Researcher: The target is the EF-Hand 1, calcium-binding site domain-containing protein from Rozella allomycis.

Target sequence: MAELIPPFLTPKNQLSPLFEKIFTSIFKKYDLDQDGCLNKSELDAFALATNGEQFEEESLKKILELVEKNEQGFLTLKGFLQMYACQALADKDETWNDLKTHGFSYDYILEKMKRKEPIVPKHQIGRKNKSKKNHK

Starting minibinder: QRLSPREARRLKRDKIRLELLLRRIDAQGYEGDPEARELRRMAEEAIAANDIDAIEELIDAIERFLERKAQ

Modeller: All structures and binding effects here are computed, not measured in a laboratory.

Researcher: The first round makes I16N and E19Y in the binder's first helix. I16 rests on target Q87, and E19 on target C86, L89 and A90. What happens?

Modeller: The pair comes out far behind the starting design in the prediction, with no reliable binding pose. Lost hydrophobic packing or a bulky ring could be responsible.

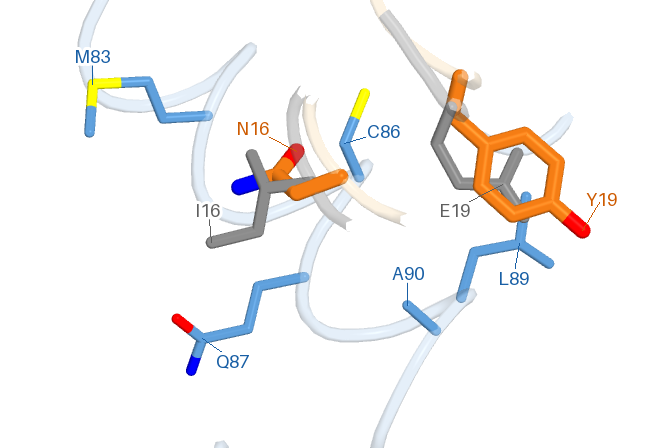
I16N and E19Y by target C86, Q87, L89 and A90, with old side chains gray, new ones orange and target residues blue. In every panel, a dashed line is a polar contact in that particular model; the text counts only contacts that most of the models share.

Researcher: What about K12R, R13M, E19R and R23M? K12 forms salt bridges with target E94 and D98, R13 touches target S59, and R23 meets target C86 and the N13 backbone.

Modeller: The prediction is about level, so the start remains the current lead. R12 adds hydrogen bonds to target T50 and Q87, and M13 reaches target F55 and I63. Losses, including the hydrogen bond to target N13, may cancel those gains.

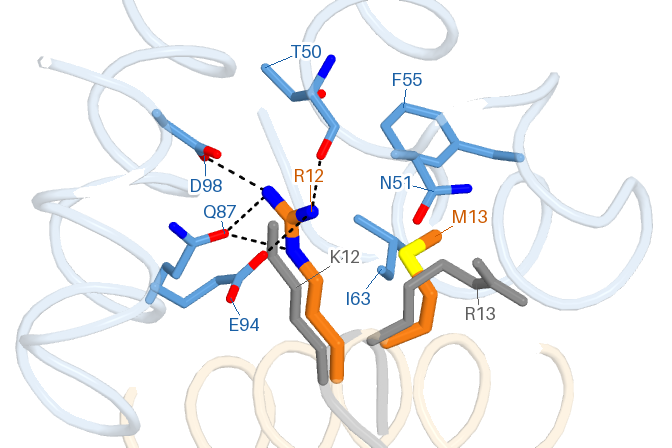
K12R and R13M near target T50, F55, I63, Q87 and E94.

Researcher: And D14K? Binder D14 has no steady target contact.

Modeller: It comes out behind in the prediction. K14 finds no partner either, while binder R6 and R9 lose contacts, so any effect seems indirect.

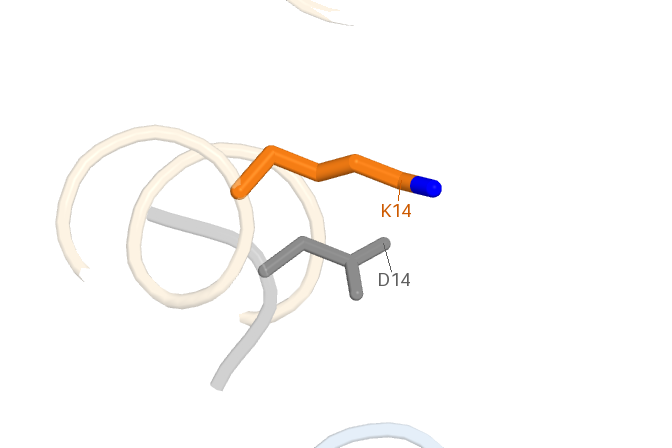
D14K, with no target residue close enough to draw.

Researcher: How does K12H fare, replacing the lysine paired with target E94 and D98?

Modeller: The prediction puts it behind. Histidine hydrogen-bonds to target D91 but loses the salt bridges. Short and mostly uncharged, it may suit this acidic patch less well.

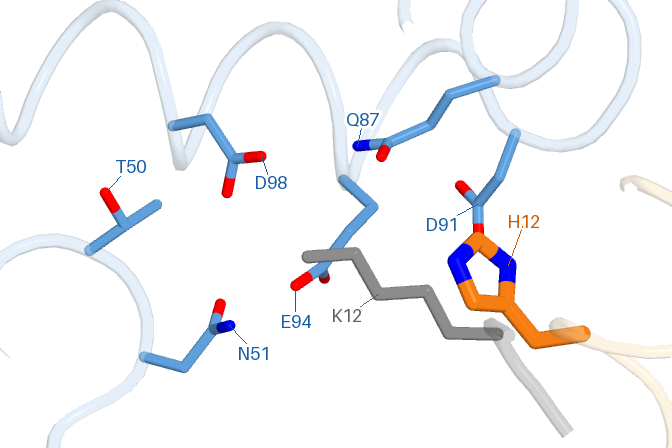
K12H among target Q87, D91, E94 and D98.

Researcher: What does E19V do, where the glutamate lies against target C86, L89 and A90?

Modeller: It comes out level in the prediction and is not kept. Valine touches the same residues, suggesting that this nonpolar patch does not need the charge.

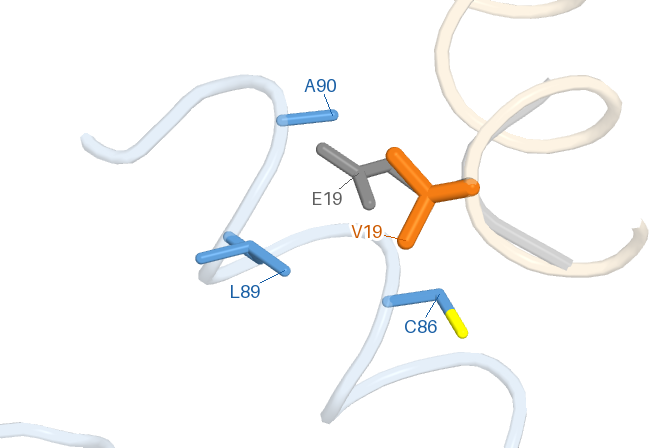
E19V beside target C86, L89 and A90.

Researcher: Binder L20 nestles against target L66, V67 and C86. How about L20M?

Modeller: That falls behind in the prediction. Methionine keeps those neighbours and adds target M83, but binder K15 loses its hydrogen bond to the target's A90 backbone. A longer, more flexible chain may seat the helix differently.

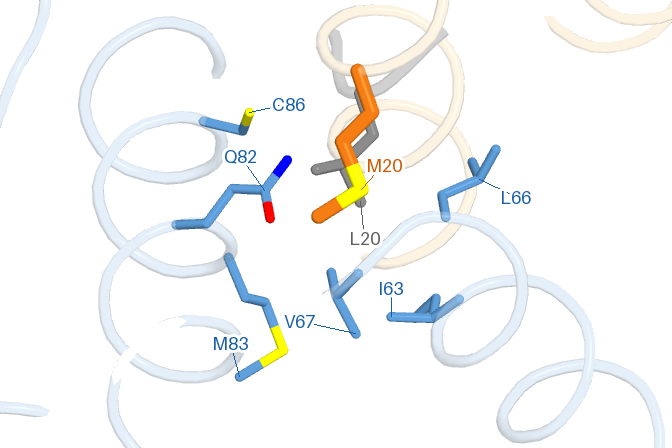
L20M near target L66, V67, M83 and C86.

Researcher: And L20I, in that same hydrophobic spot?

Modeller: Isoleucine comes out far behind in the prediction. It misses target V67, and binder E19 slips off target A90. It branches closer to the backbone than leucine, so shape probably matters beyond hydrophobicity.

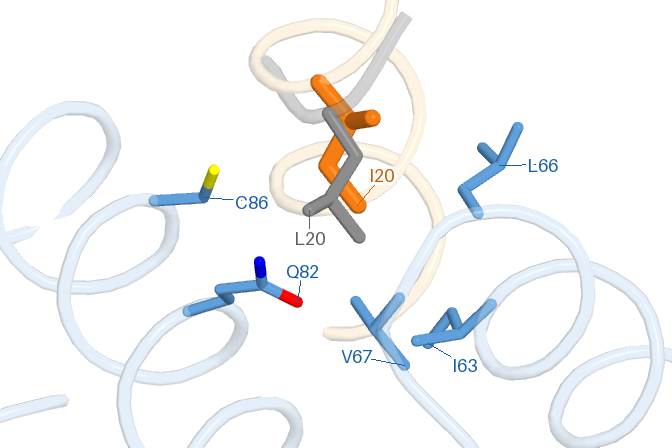
L20I near target L66, V67 and C86.

Researcher: R6N and K12L replace residues that pair with target E56 and with target E94 and D98, respectively. What follows?

Modeller: In the prediction, neither gain nor loss. N6 has no steady partner, and L12 leans on target D91 and E94. Those salt bridges appear dispensable here, perhaps because leucine's packing compensates.

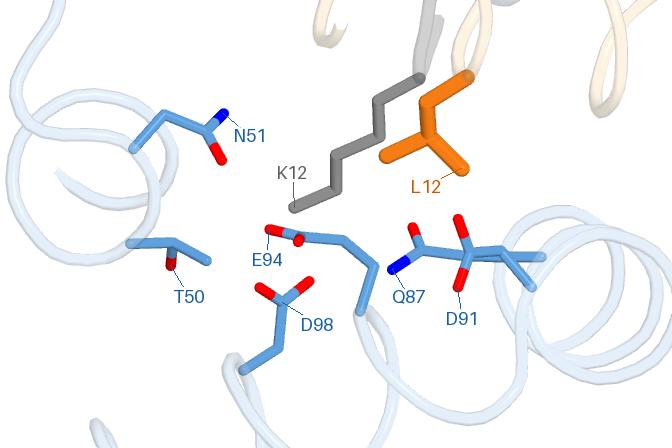
K12L beside target D91, E94 and D98.

Researcher: What about L20W with I47F? L20 sits on target L66, V67 and C86, while I47, in the binder's second helix, touches target A90.

Modeller: The prediction leaves this variant far behind, without a dependable pose. Either ring could crowd the interface.

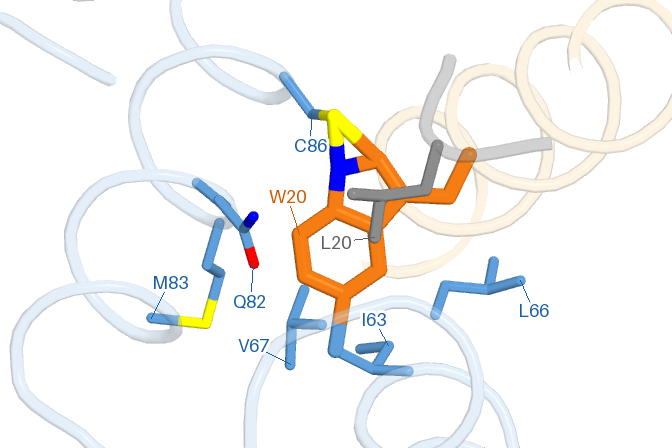
L20W near target L66, V67, M83 and C86.

Researcher: Next come K12A, I16L, E19Y and L20F, at positions facing target E94, Q87, L89 and V67, respectively. How do they do?

Modeller: They finish far behind in the prediction, which settles on no convincing pose. Neighbouring aromatic rings may be too bulky, though no single mutation can be blamed.

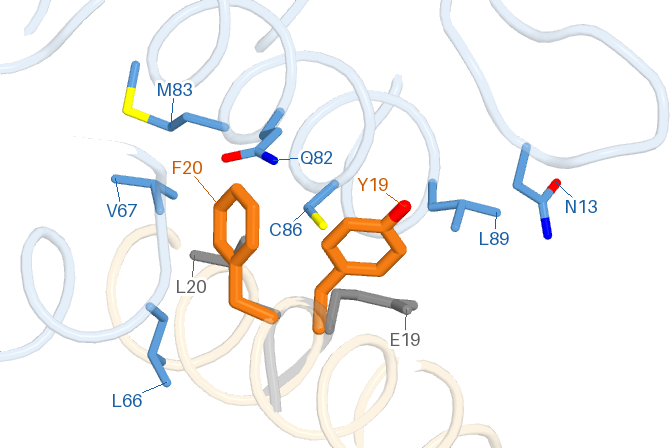
L20F and E19Y, laid onto the earlier design's pose, near target L66, V67, C86 and L89.

Researcher: Suppose L20I comes with L21F? Both binder leucines touch target L66.

Modeller: Together they come out behind in the prediction. I20 again misses target V67, while F21 stays on target L66. The drop is smaller than for L20I alone, so phenylalanine may partly compensate.

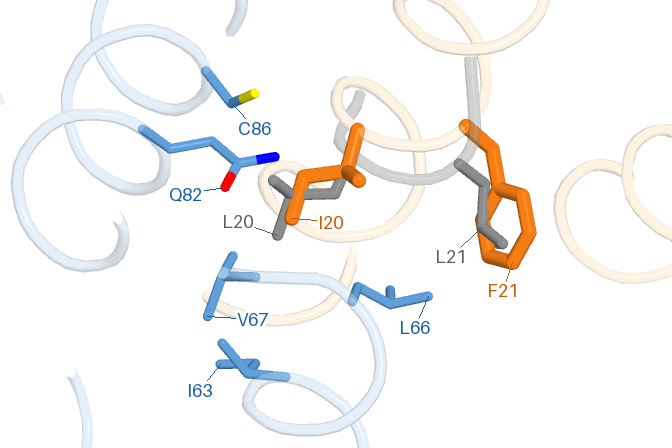
L20I and L21F near target L66, V67 and C86.

Researcher: And K15V with I16E? K15 pairs with target D91 and hydrogen-bonds to the target's A90 backbone; I16 lies on target Q87.

Modeller: Far behind in the prediction, with no trustworthy pose. Valine cannot make lysine's polar bonds, and glutamate may bury a charge, so either could contribute.

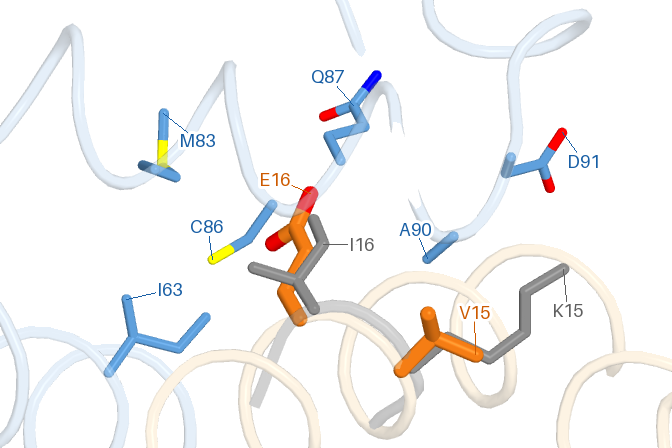
K15V and I16E, laid onto the earlier design's pose, near target I63, Q87, A90 and D91.

Researcher: What of A8K and E44K, in the binder's first and second helices? Neither original residue steadily touches the target.

Modeller: This pair comes out ahead in the prediction and becomes the current lead. Neither lysine makes a steady contact, and binder R6 loses its salt bridge to target E56. The contacts do not explain the gain.

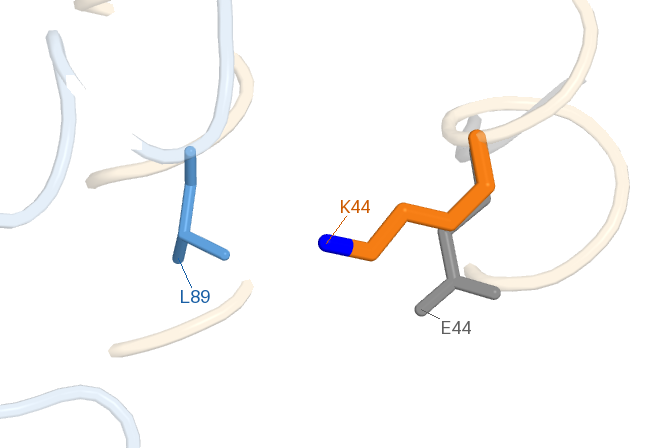
E44K with target L89.

Researcher: In the current lead, binder R23 rests against target Q82. What does R23Y do?

Modeller: It ends up behind in the prediction. Tyrosine also touches target Q82, so the contacts offer no clear reason.

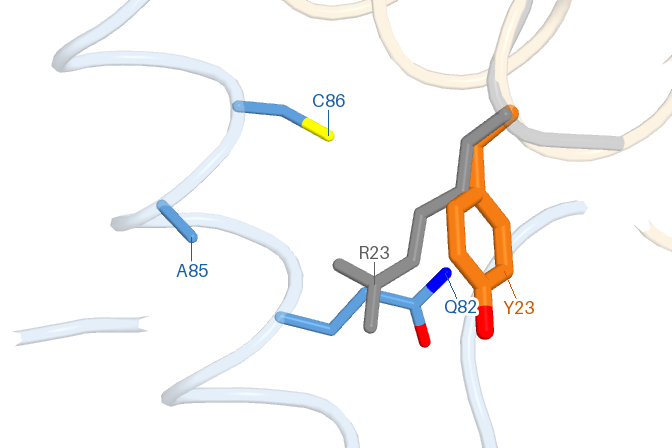
R23Y near target Q82, A85 and C86.

Researcher: How about R9F, K12R, R17Q and L20F? R9 pairs with target E53, K12 with target E94 and D98, R17 lies by target K62, and L20 occupies its hydrophobic spot.

Modeller: The prediction places the set far behind. F9 trades its salt bridge for packing on target F55, R12 keeps its acidic partners, and Q17 touches target L66. F20 retains leucine's neighbours, but binder L21 leaves target L66. Crowding by F20 is one possible cause.

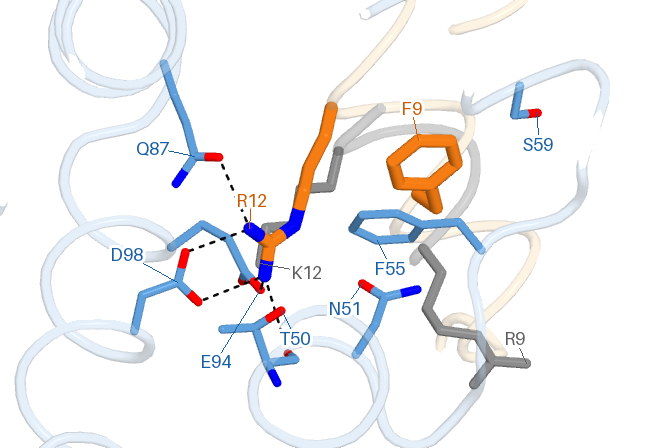
K12R and R9F near target N51, F55, Q87, E94 and D98.

Researcher: Binder R13 only grazes target F55, E56, S59 and I63 in the current lead. What about R13E?

Modeller: It comes out ahead in the prediction and is carried forward. Glutamate lies against target F55 and hydrogen-bonds to target S59 and the E56 backbone. Accepting those bonds, which arginine's side chain cannot do, probably outweighs the like charge on target E56.

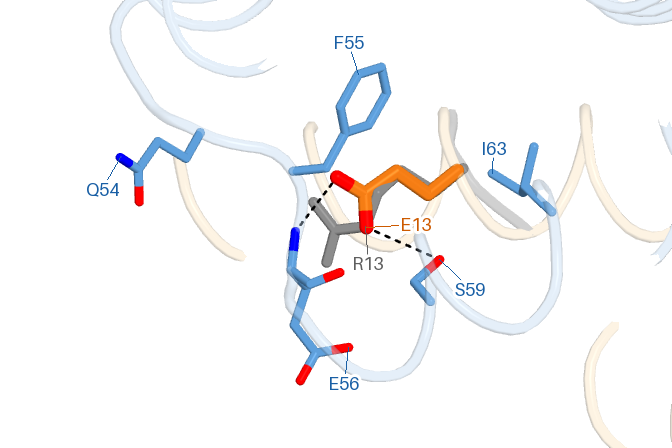
R13E among target F55, E56, S59 and I63.

Researcher: And D14K, R17V, R24K and M42R? D14 and M42 lack steady contacts, R17 sits beside the like-charged target K62, and R24 meets target L66 and the E65 backbone.

Modeller: The combination moves ahead in the prediction and becomes the current lead. V17 packs against target K62 and I63, K14 pairs with target E58, and binder R10 with target E56. K24 only brushes target L66, and R42 has no steady partner. Relieved repulsion and new salt bridges may help, but the credit cannot be divided, and D14K alone fell behind earlier.

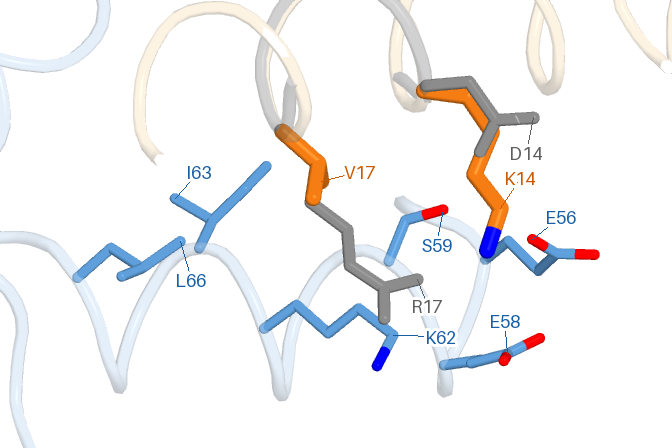
R17V and D14K near target E58, K62 and I63.

Researcher: What about R6Y, E19Y, L20F and E63Q? R6 grazes target E53, E19 and L20 cover the target's nonpolar patch around C86, and E63, in the binder's third helix, pairs with target K62.

Modeller: They come out far behind in the prediction. Y6 makes only glancing contact, Y19 loses target C86, and F20 exchanges target I63 for M83. Binder Q63 and R10 both end up without their salt bridges. Crowding and lost charge pairing could each play a part.

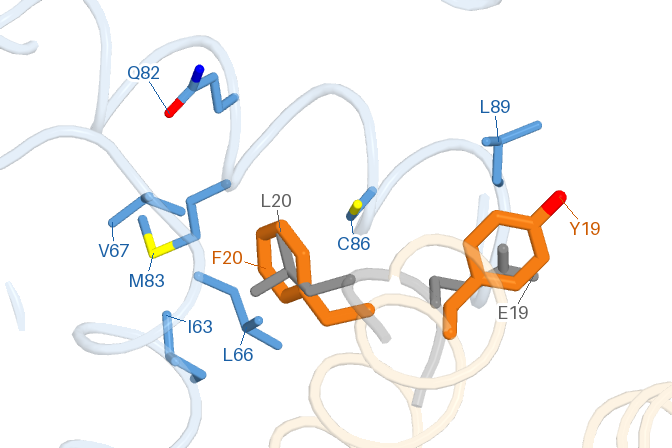
L20F and E19Y near target I63, L66, M83, C86 and L89.

Researcher: Which design is best overall?

Modeller: The one carrying A8K, R13E, D14K, R17V, R24K, M42R and E44K. It comes out far ahead of the start in the prediction, with a confidently modelled interface.

Final sequence: QRLSPREKRRLKEKKIVLELLLRKIDAQGYEGDPEARELRRRAKEAIAANDIDAIEELIDAIERFLERKAQ

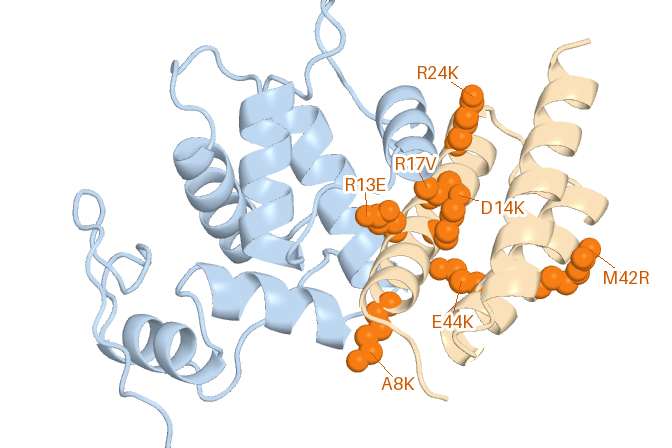
The whole final complex, with the target pale blue, the binder pale orange and side chains that differ from the start as orange spheres.

Researcher: So what does this target want from a binder?

Modeller: The predictions favor a helix with a snug hydrophobic centre. Leucine at binder position 20 fits target I63, L66, V67 and C86, supported by binder I16, V17 and L21. Position 19 accepts valine as well as glutamate.

Around that centre, they favor a hydrogen-bond acceptor at binder position 13, facing target S59 and the E56 backbone. In the best design, binder R9, R10, K12, K14 and K15 meet the target's acidic residues, and binder E63 meets target K62, although not every salt bridge seems essential.

They disfavor methionine or isoleucine at binder position 20, histidine at 12 and tyrosine at 23. Aromatic rings at 20, tyrosine at 19 and polar residues at 16 also look best avoided, though that evidence comes only from combined mutations.